# Nanobody mutations at the RidA interface

The target is the bacterial enamine deaminase RidA.

Target sequence: MEYLTSANTPAHLPFSEAVRVGHTVYLSGQIGLIPGTSELANDNFDQEARQVMSNIKTTLETHRMSMADLVKCTVMLTDIKEFGRFNQVYKSFFQAPFPARSAFVVKELALGAQVEVECIAALSQ

Starting nanobody, numbered sequentially along the chain: QVQLVESGGGLVQAEGSLRLSCLVSGDIPSSGYLGWYRQAPGKQREFVARILGGGTTYYADSVRGRFTISKDNSKKTLYLQMGSLQPEDTAVYYCRLYKSDSYWGQGTQVTVSS

Backbone model:
Amino acid sequence: MEYLTSANTPAHLPFSEAVRVGHTVYLSGQIGLIPGTSELANDNFDQEARQVMSNIKTTLETHRMSMADLVKCTVMLTDIKEFGRFNQVYKSFFQAPFPARSAFVVKELALGAQVEVECIAALSQ
Amino acid sequence: QVQLVESGGGLVQAEGSLRLSCLVSGDIPSSGYLGWYRQAPGKQREFVARILGGGTTYYADSVRGRFTISKDNSKKTLYLQMGSLQPEDTAVYYCRLYKSDSYWGQGTQVTVSS
């Protein structure tokens, strides 16, 4: 079992960036934080959603994985009306086949984020 | 459509106080947020404070303990109570509503003299 971290996840926070258990990697959820800051990239929803997916991609690459290793993602929105806009952004980060997915609405997310995505990766053999 | 109108800016001496108001025409969303941003001459616009629909507040480190954000849903008004003002707080202050897209006010000038 390996607890993964990087400079993008400060050591004082009460969670790991990811945890590897055998061939499965559980990633912490990502909100649209601008790298190296506590500010959201949120001039609009599309930018915020893109930042979330980019942060996931960066986390994977830091630990020698890629978006193609993702097998499950959970999408948390604060407004179901944004689902179509989210899907367009999300789709642009993958080539088929896509990970399994759940999506639903929550009351609030940290820092006033309007989307959070949590993913699980599976490594080959 | 949403419109935002700020008021309450002006000239104030250092260590003084000022209260900004932002009138929101339209409904204040339960799942987005209202906030204050500021822009000093020659600088990028920066976050000051935000309040979520449920009342949770967040502040930039530079203003924590000196500024208080609040809202009155019945008056559709967002407030920023600014205390212990310093010359570095001089900026145009903008009200923002964020729900999917951003809606911005025209801004109100705050000038803090030494």

Structures and outcomes here are all computed: each effect on binding is a call from a structure prediction model's scoring of the interface, not a measurement.

## Tyr98 in CDR3 and Tyr58 in CDR2

The first mutant carries Tyr98→His in CDR3, with the starting design as the template. Tyr98 packs against the target's Asn42, Asn44 and Gln114. Its side chain hydrogen-bonds to Glu48 and to the backbone of Asn44 and Phe45, and its own backbone bonds to Gln114. The mutation is disfavored by the calculation, so the template stays as it was. His98 keeps the packing on Asn42 and Gln114 and a hydrogen bond to Gln114, but the other contacts go, as does the bond from binder Ser102 to the backbone of Asp43. The likely problem is that the smaller ring gives up much and nothing new forms in exchange.

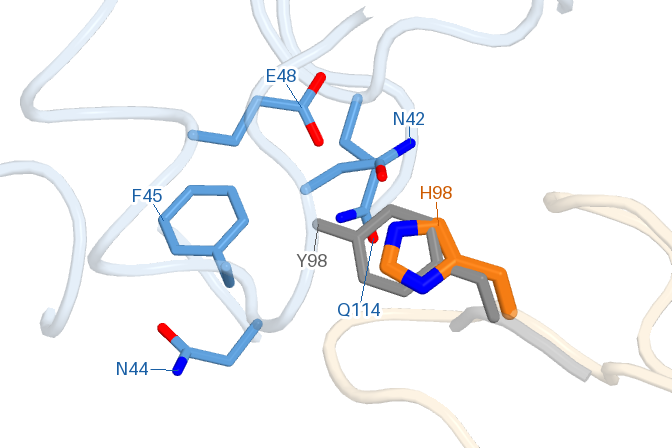
Tyr98→His with target residues Asn42, Asn44, Phe45, Glu48 and Gln114; the old side chain is gray, the new one orange and the target blue. Each close-up shows one of several predicted models, with close polar atoms joined by dashes; only those that persist from model to model count as bonds in the text.

Next, Tyr58→Phe is made in CDR2 of the same template. Tyr58 packs on target Leu111 and hydrogen-bonds to its backbone. Predicted binding is reduced, and the mutation is not kept. Phe58 still packs on Leu111, but without a hydroxyl it cannot make the hydrogen bond, which probably accounts for the loss.

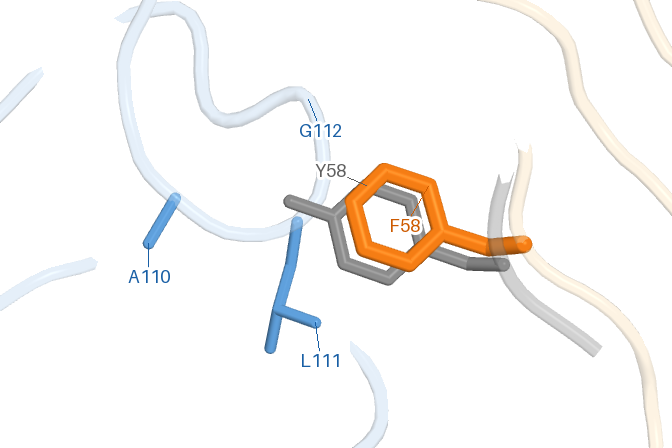
Tyr58→Phe beside target residues Ala110, Leu111 and Gly112.

## CDR1 and the middle of CDR3

Three mutations now go into the template together: Ser31→Gly and Gly32→Asp in CDR1, and Thr56→Met in CDR2. All three positions touch the target only lightly: Ser31 near Thr78, Asp79 and Gln114, Gly32 near Gln114, and Thr56 near Glu108. The combination is predicted to be deleterious, and the template is retained. Gly31 and Asp32 make no lasting contact, while Met56 still grazes Glu108. The clearest change is indirect: Tyr98 loses its hydrogen bonds to the backbone of Asn44 and Phe45. Which mutation is responsible cannot be told.

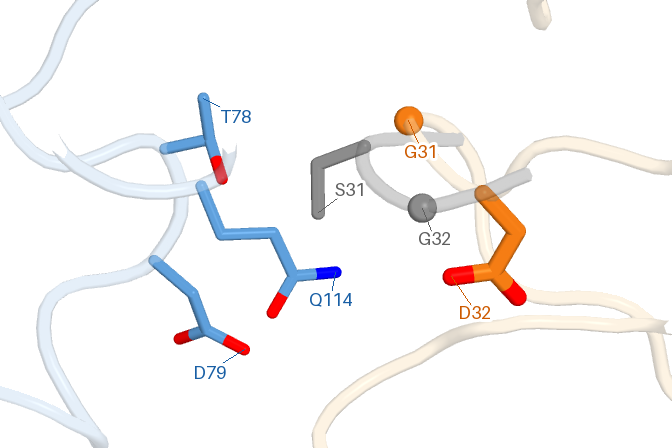
Ser31→Gly and Gly32→Asp near target residues Thr78, Asp79 and Gln114.

Position 98 is revisited with Tyr98→Arg, replacing the same broad set of contacts with a long, positively charged side chain. The calculation disfavors this mutant too, and Tyr98 remains in the template. Arg98 packs on Asn42 and Gln114 and forms a salt bridge with Glu48, yet binder Lys99 loses its own salt bridge with Asp79. One ionic contact seems to have been traded for another, with Tyr98's hydrogen bonds lost besides.

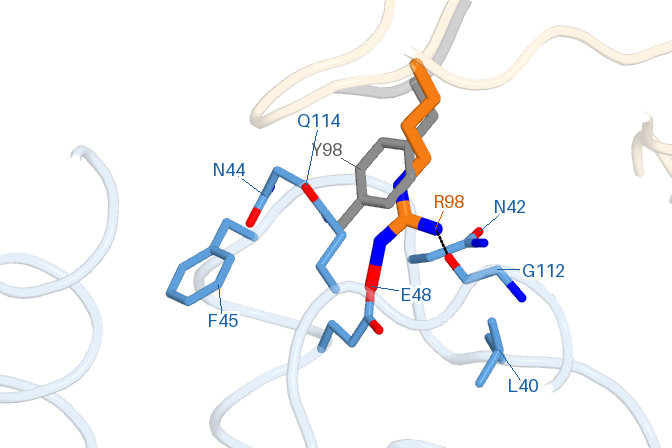
Tyr98→Arg with target residues Leu40, Asn42, Asn44, Phe45, Glu48, Gly112 and Gln114.

The following mutant combines Leu52→Ile in CDR2 with Tyr98→Arg and Lys99→His in CDR3. In the template, Leu52 packs on Glu108 and Gly112, Tyr98 makes the contacts already described, and Lys99 packs on Asp79 and forms a salt bridge with it. Predicted binding is strongly reduced, and none of the three is carried forward. The new side chains are not placed reliably enough to read their contacts. Histidine is a weaker carrier of positive charge than lysine, which may weaken the pairing with Asp79, but the three effects cannot be separated.

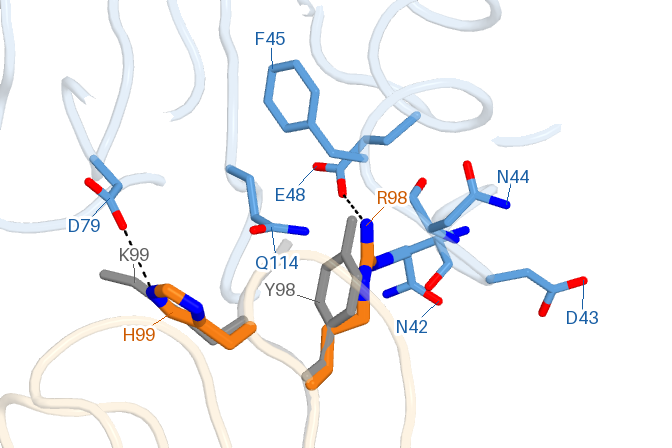
Tyr98→Arg and Lys99→His with target residues Asn42, Asp43, Asn44, Phe45, Glu48, Asp79 and Gln114.

Ser102→Asp is then tested alone, near the end of CDR3. The serine side chain hydrogen-bonds to the backbone of target Asp43. The mutation is predicted to be deleterious, and Ser102 stays. The position of Asp102 is too uncertain to list contacts, but a negative charge beside Asp43 would be expected to meet repulsion.

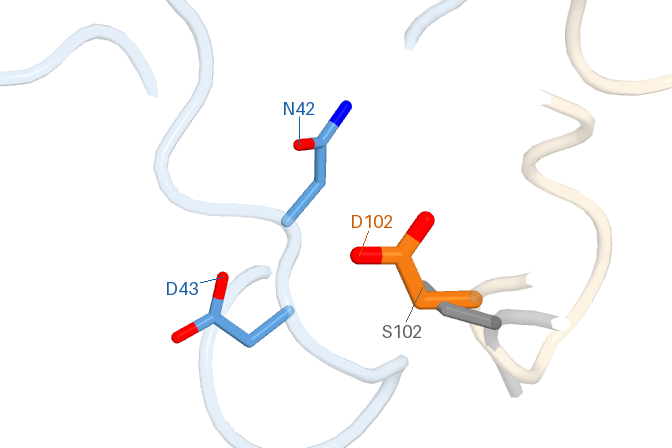
Ser102→Asp beside target residues Asn42 and Asp43.

Another triple mutant joins Tyr33→Ala in CDR1 with Arg96→Ser and Ser102→Glu in CDR3. Tyr33 hydrogen-bonds to Asn42 and packs on Gly112. Arg96 packs on Asn42 and hydrogen-bonds to both its side chain and its backbone, and Ser102 bonds to the backbone of Asp43. The set is strongly disfavored by the calculation, and the template does not change. No trustworthy contacts emerge for the new residues. Alanine and serine are too small to replace what Tyr33 and Arg96 offer, a plausible cause, though the blame cannot be divided.

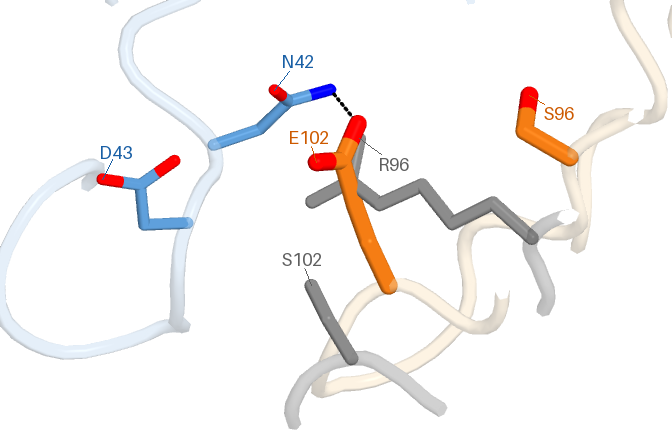
Arg96→Ser and Ser102→Glu with target residues Asn42 and Asp43.

## Gly54 in CDR2

Gly54→Arg changes a CDR2 residue whose backbone hydrogen-bonds to target Glu108. The mutation is predicted to be neutral, and the template keeps its glycine. Arg54 lies close to Lys107, another positive charge, and the glycine's hydrogen bond is no longer seen. Any attraction to Glu108 may be offset by that like charge.

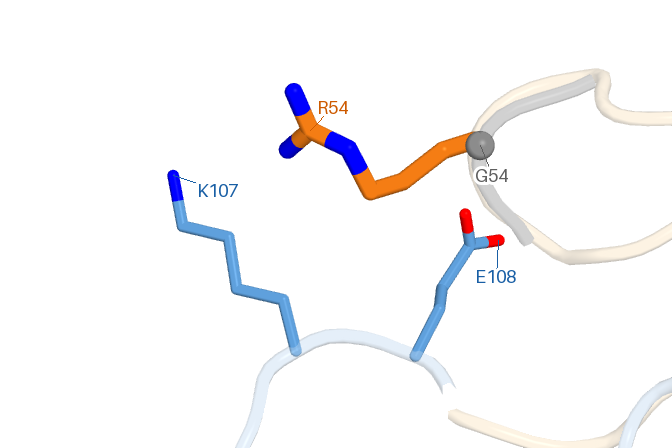
Gly54→Arg near target residues Lys107 and Glu108.

Gly54→Pro tests the same position with a rigid, uncharged residue in place of the glycine and its backbone bond to Glu108. Predicted binding is essentially unchanged, so again the template stands. Pro54 only brushes Lys107 and Glu108. The Glu108 bond therefore appears to contribute little.

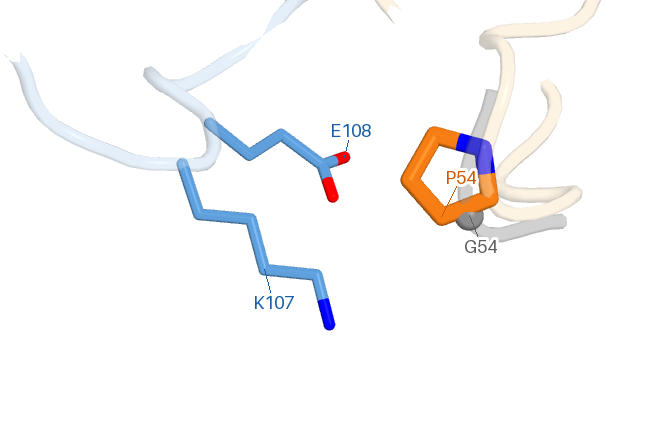
Gly54→Pro near target residues Lys107 and Glu108.

## CDR3, alone and with the other loops

Three adjacent CDR3 residues change at once: Tyr98→Glu, Lys99→Leu and Ser100→Lys. Tyr98 holds its broad contact set and Lys99 its salt bridge with Asp79. Ser100 pairs backbone to backbone with Phe45, bonds through its backbone to Gln114, and hydrogen-bonds to Glu82. The calculation strongly disfavors the combination, which is dropped. The model gives no dependable view of the new contacts. Leucine has no charge to pair with Asp79, and Glu98 brings a negative charge towards Glu48, so charge is a reasonable suspect.

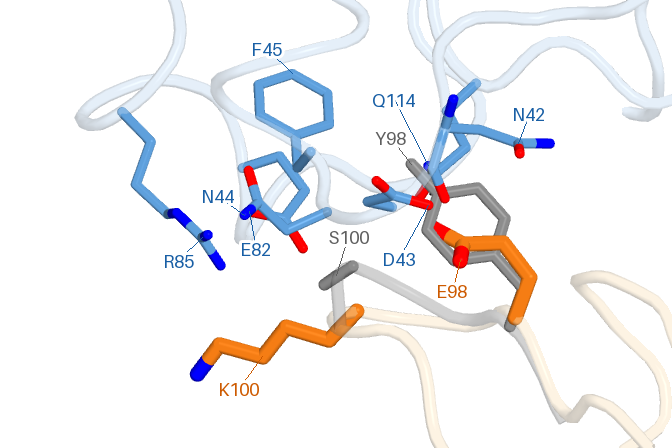
Tyr98→Glu and Ser100→Lys with target residues Asn42, Asp43, Asn44, Phe45, Glu82, Arg85 and Gln114.

The next mutant touches all three loops: Ser31→Lys in CDR1, Tyr58→Arg in CDR2 and Asp101→Tyr in CDR3. Ser31 makes only light contact, Tyr58 packs on Leu111 and bonds to its backbone, and Asp101 forms a salt bridge with target Arg85. A large loss of binding is predicted, and the template is untouched. Contacts for the new side chains remain unresolved. Tyrosine cannot supply the negative charge that pairs with Arg85, which may be part of the cost.

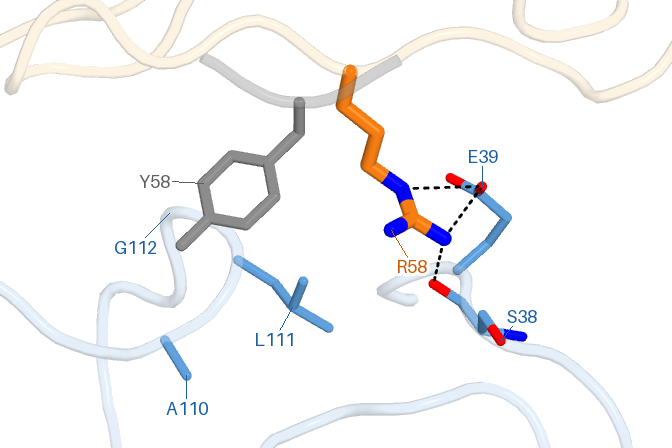
Tyr58→Arg near target residues Ser38, Glu39, Ala110, Leu111 and Gly112.

Tyr98→Val replaces the large polar aromatic, with all its packing and hydrogen bonds, by a small hydrophobic residue. The mutation is favored by the calculation, and Val98 enters the template. Val98 itself makes only slight contact with Asn42 and Gln114. Elsewhere, Arg96 gains a salt bridge with Asp43, Asp101 a hydrogen bond to the backbone of Phe45, and Ser102 a backbone-to-backbone bond with Asp43 in place of its side-chain one. These gains may outweigh what Tyr98 gave up.

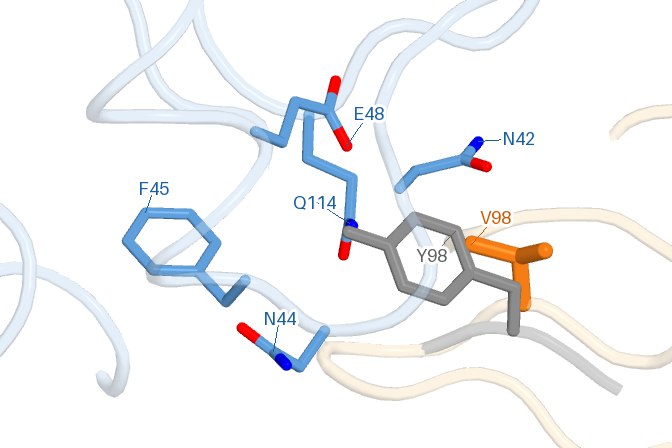
Tyr98→Val with target residues Asn42, Asn44, Phe45, Glu48 and Gln114.

## Position 58 with CDR2 and CDR3 partners

Tyr58→Pro is made on the Val98 template, where Tyr58 still packs on Leu111 and bonds to its backbone. The mutation is predicted to be strongly deleterious, and Tyr58 remains. Pro58 has no clearly defined contacts. Proline has neither an aromatic ring nor a hydroxyl, so it can replace neither part of tyrosine's role.

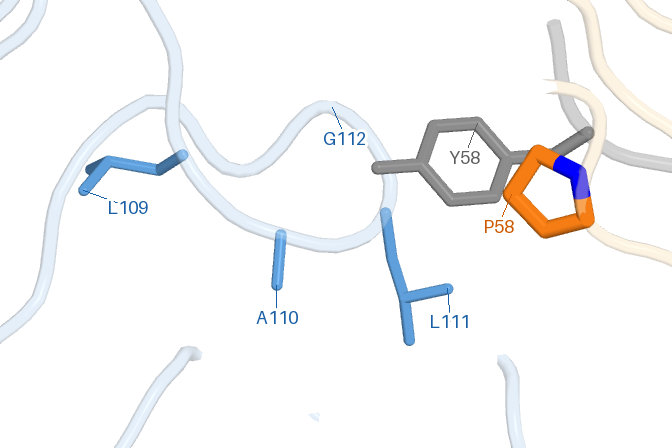
Tyr58→Pro near target residues Leu109, Ala110, Leu111 and Gly112.

Arg50→Lys and Tyr58→Phe in CDR2 are now combined with Ser100→Gly in CDR3. The side chains of Arg50 and Tyr58 both hydrogen-bond to the backbone of Leu111, and Tyr58 packs on it too. Ser100 bonds to Glu82 and makes backbone bonds to Phe45 and Gln114. Predicted binding is improved, and all three mutations join Val98 in the template. Lys50 keeps its predecessor's bond, Phe58 keeps the packing, and Gly100 keeps both backbone bonds. The bonds from Tyr58 to Leu111, Ser100 to Glu82 and binder Thr56 to Glu108 are lost. The contacts do not explain the gain, and it cannot be assigned to any one mutation.

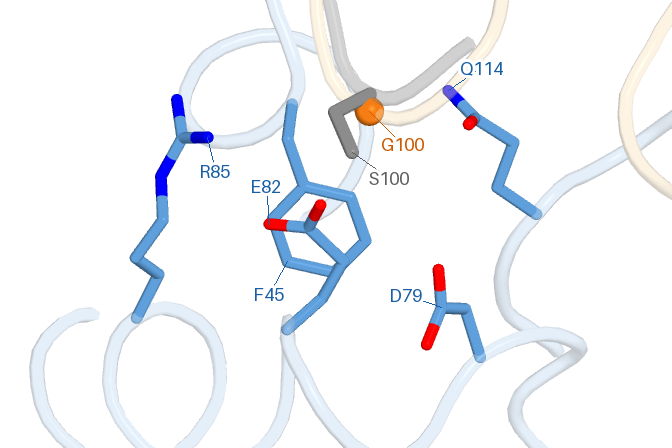
Ser100→Gly with target residues Phe45, Asp79, Glu82, Arg85 and Gln114.

On this updated template, Phe58→Trp, Val98→Ile and Asp101→Leu are introduced together. Phe58 packs on Leu111 and Val98 lightly meets Asn42 and Gln114. Asp101 packs on Asn44, bonds to the backbone of Phe45 and forms a salt bridge with Arg85. The mutant is strongly disfavored by the calculation and is set aside. Its new contacts cannot be read with confidence. Leucine's lack of charge would remove the Arg85 pairing, though the other two mutations may also contribute.

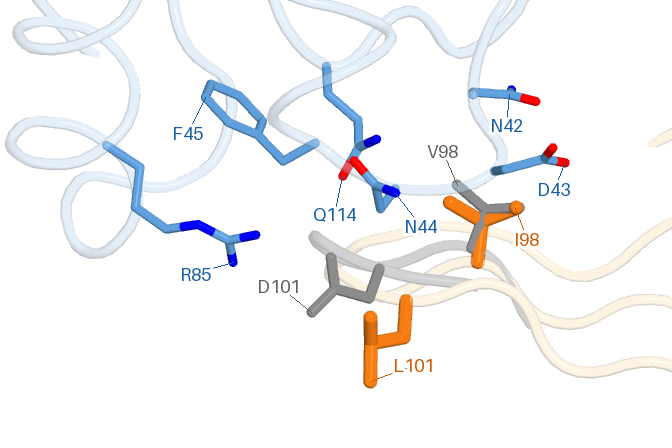
Val98→Ile and Asp101→Leu with target residues Asn42, Asp43, Asn44, Phe45, Arg85 and Gln114.

## CDR3 from Arg96 to Lys99

Arg96→Ser is examined alone. In the template, Arg96 hydrogen-bonds to the side chain and backbone of Asn42 and forms a salt bridge with Asp43. Predicted binding falls sharply, and Arg96 is retained. Ser96 has no stable contact with the target, and a new bond from Ser102 to the backbone of Asn42 does not make up for it. The loss of arginine's charge and reach is the probable reason.

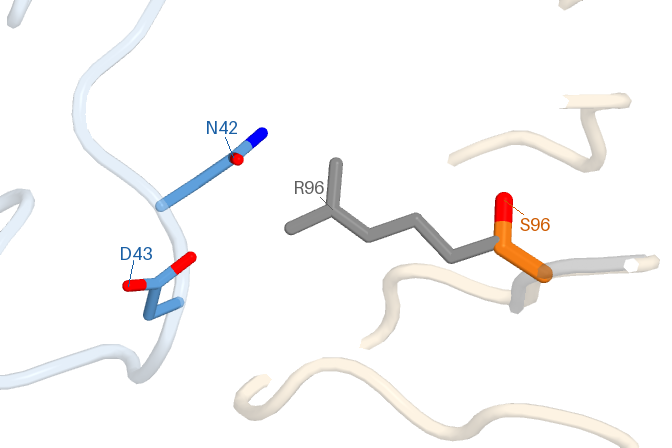
Arg96→Ser with target residues Asn42 and Asp43.

Ser31→Asn in CDR1 is joined by Val98→Arg and Lys99→His in CDR3. Ser31 barely reaches Thr78, Val98 touches Asn42 and Gln114 lightly, and Lys99 holds its salt bridge with Asp79. The combination is predicted to be highly deleterious, leaving the template in place. The modelled side chains are too uncertain for a contact list. A weakened charge pairing at Asp79 is again possible, but no single mutation can be blamed.

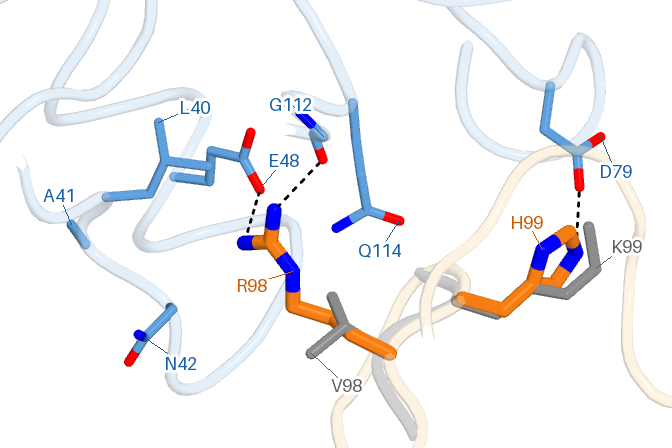
Val98→Arg and Lys99→His with target residues Leu40, Ala41, Asn42, Glu48, Asp79, Gly112 and Gln114.

Val98→Leu enlarges the hydrophobic side chain that lightly touches Asn42 and Gln114. Predicted binding is reduced, and Val98 stays. Leu98 packs more fully on both residues. Ser102 gains a side-chain bond to the backbone of Asp43 but loses its packing there. The contacts do not clearly explain the result; more packing at position 98 is simply not rewarded.

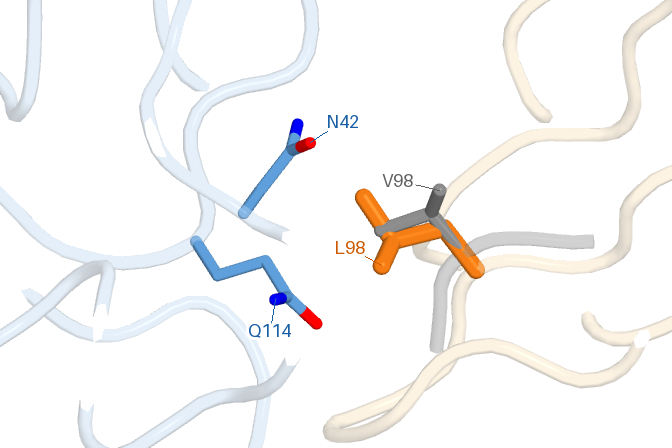
Val98→Leu with target residues Asn42 and Gln114.

The best design overall is therefore the template carrying Arg50→Lys, Tyr58→Phe, Tyr98→Val and Ser100→Gly, with a large predicted improvement over the start.

Final nanobody: QVQLVESGGGLVQAEGSLRLSCLVSGDIPSSGYLGWYRQAPGKQREFVAKILGGGTTFYADSVRGRFTISKDNSKKTLYLQMGSLQPEDTAVYYCRLVKGDSYWGQGTQVTVSS

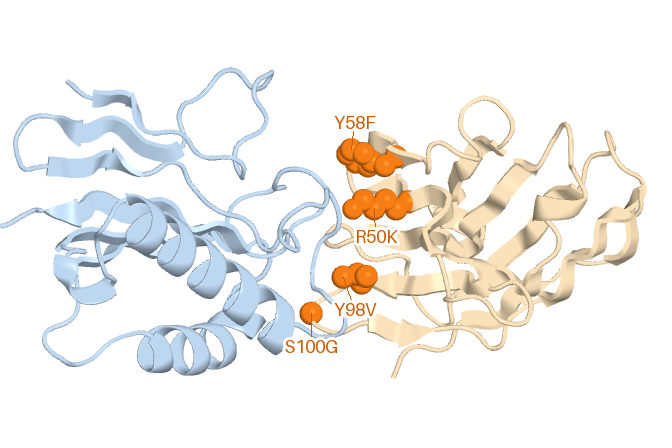
The whole final complex, with the target pale blue, the nanobody pale orange and the side chains that differ from the start as orange spheres.

## What this target wants from a binder

The predictions favor a CDR3 that matches the target's charges. Arg96 is the best-supported anchor: it serves Asn42 and Asp43, and serine alone in its place is very costly. Lys99 facing Asp79 and Asp101 facing Arg85 look like further charge pairs worth keeping, though they were replaced only in combinations. Position 102 suits a small serine; aspartate is disfavored there, and acidic residues near Asp43 are best avoided.

Position 98 favors valine over tyrosine, and neither histidine, arginine nor leucine improves on the template it was tested in. Position 100 accepts glycine within a favorable combination, where its backbone bonds persist.

In CDR2, position 50 needs a side chain that can bond to the Leu111 backbone, as both arginine and lysine do. Position 58 calls for an aromatic residue packing on Leu111. Phenylalanine is disfavored alone in the starting design but present in the favorable combination, so its own value is unsettled; proline should be avoided. Position 54 tolerates change without clear benefit. Tyr33 and Leu52 are sensibly kept, but their separate importance remains untested.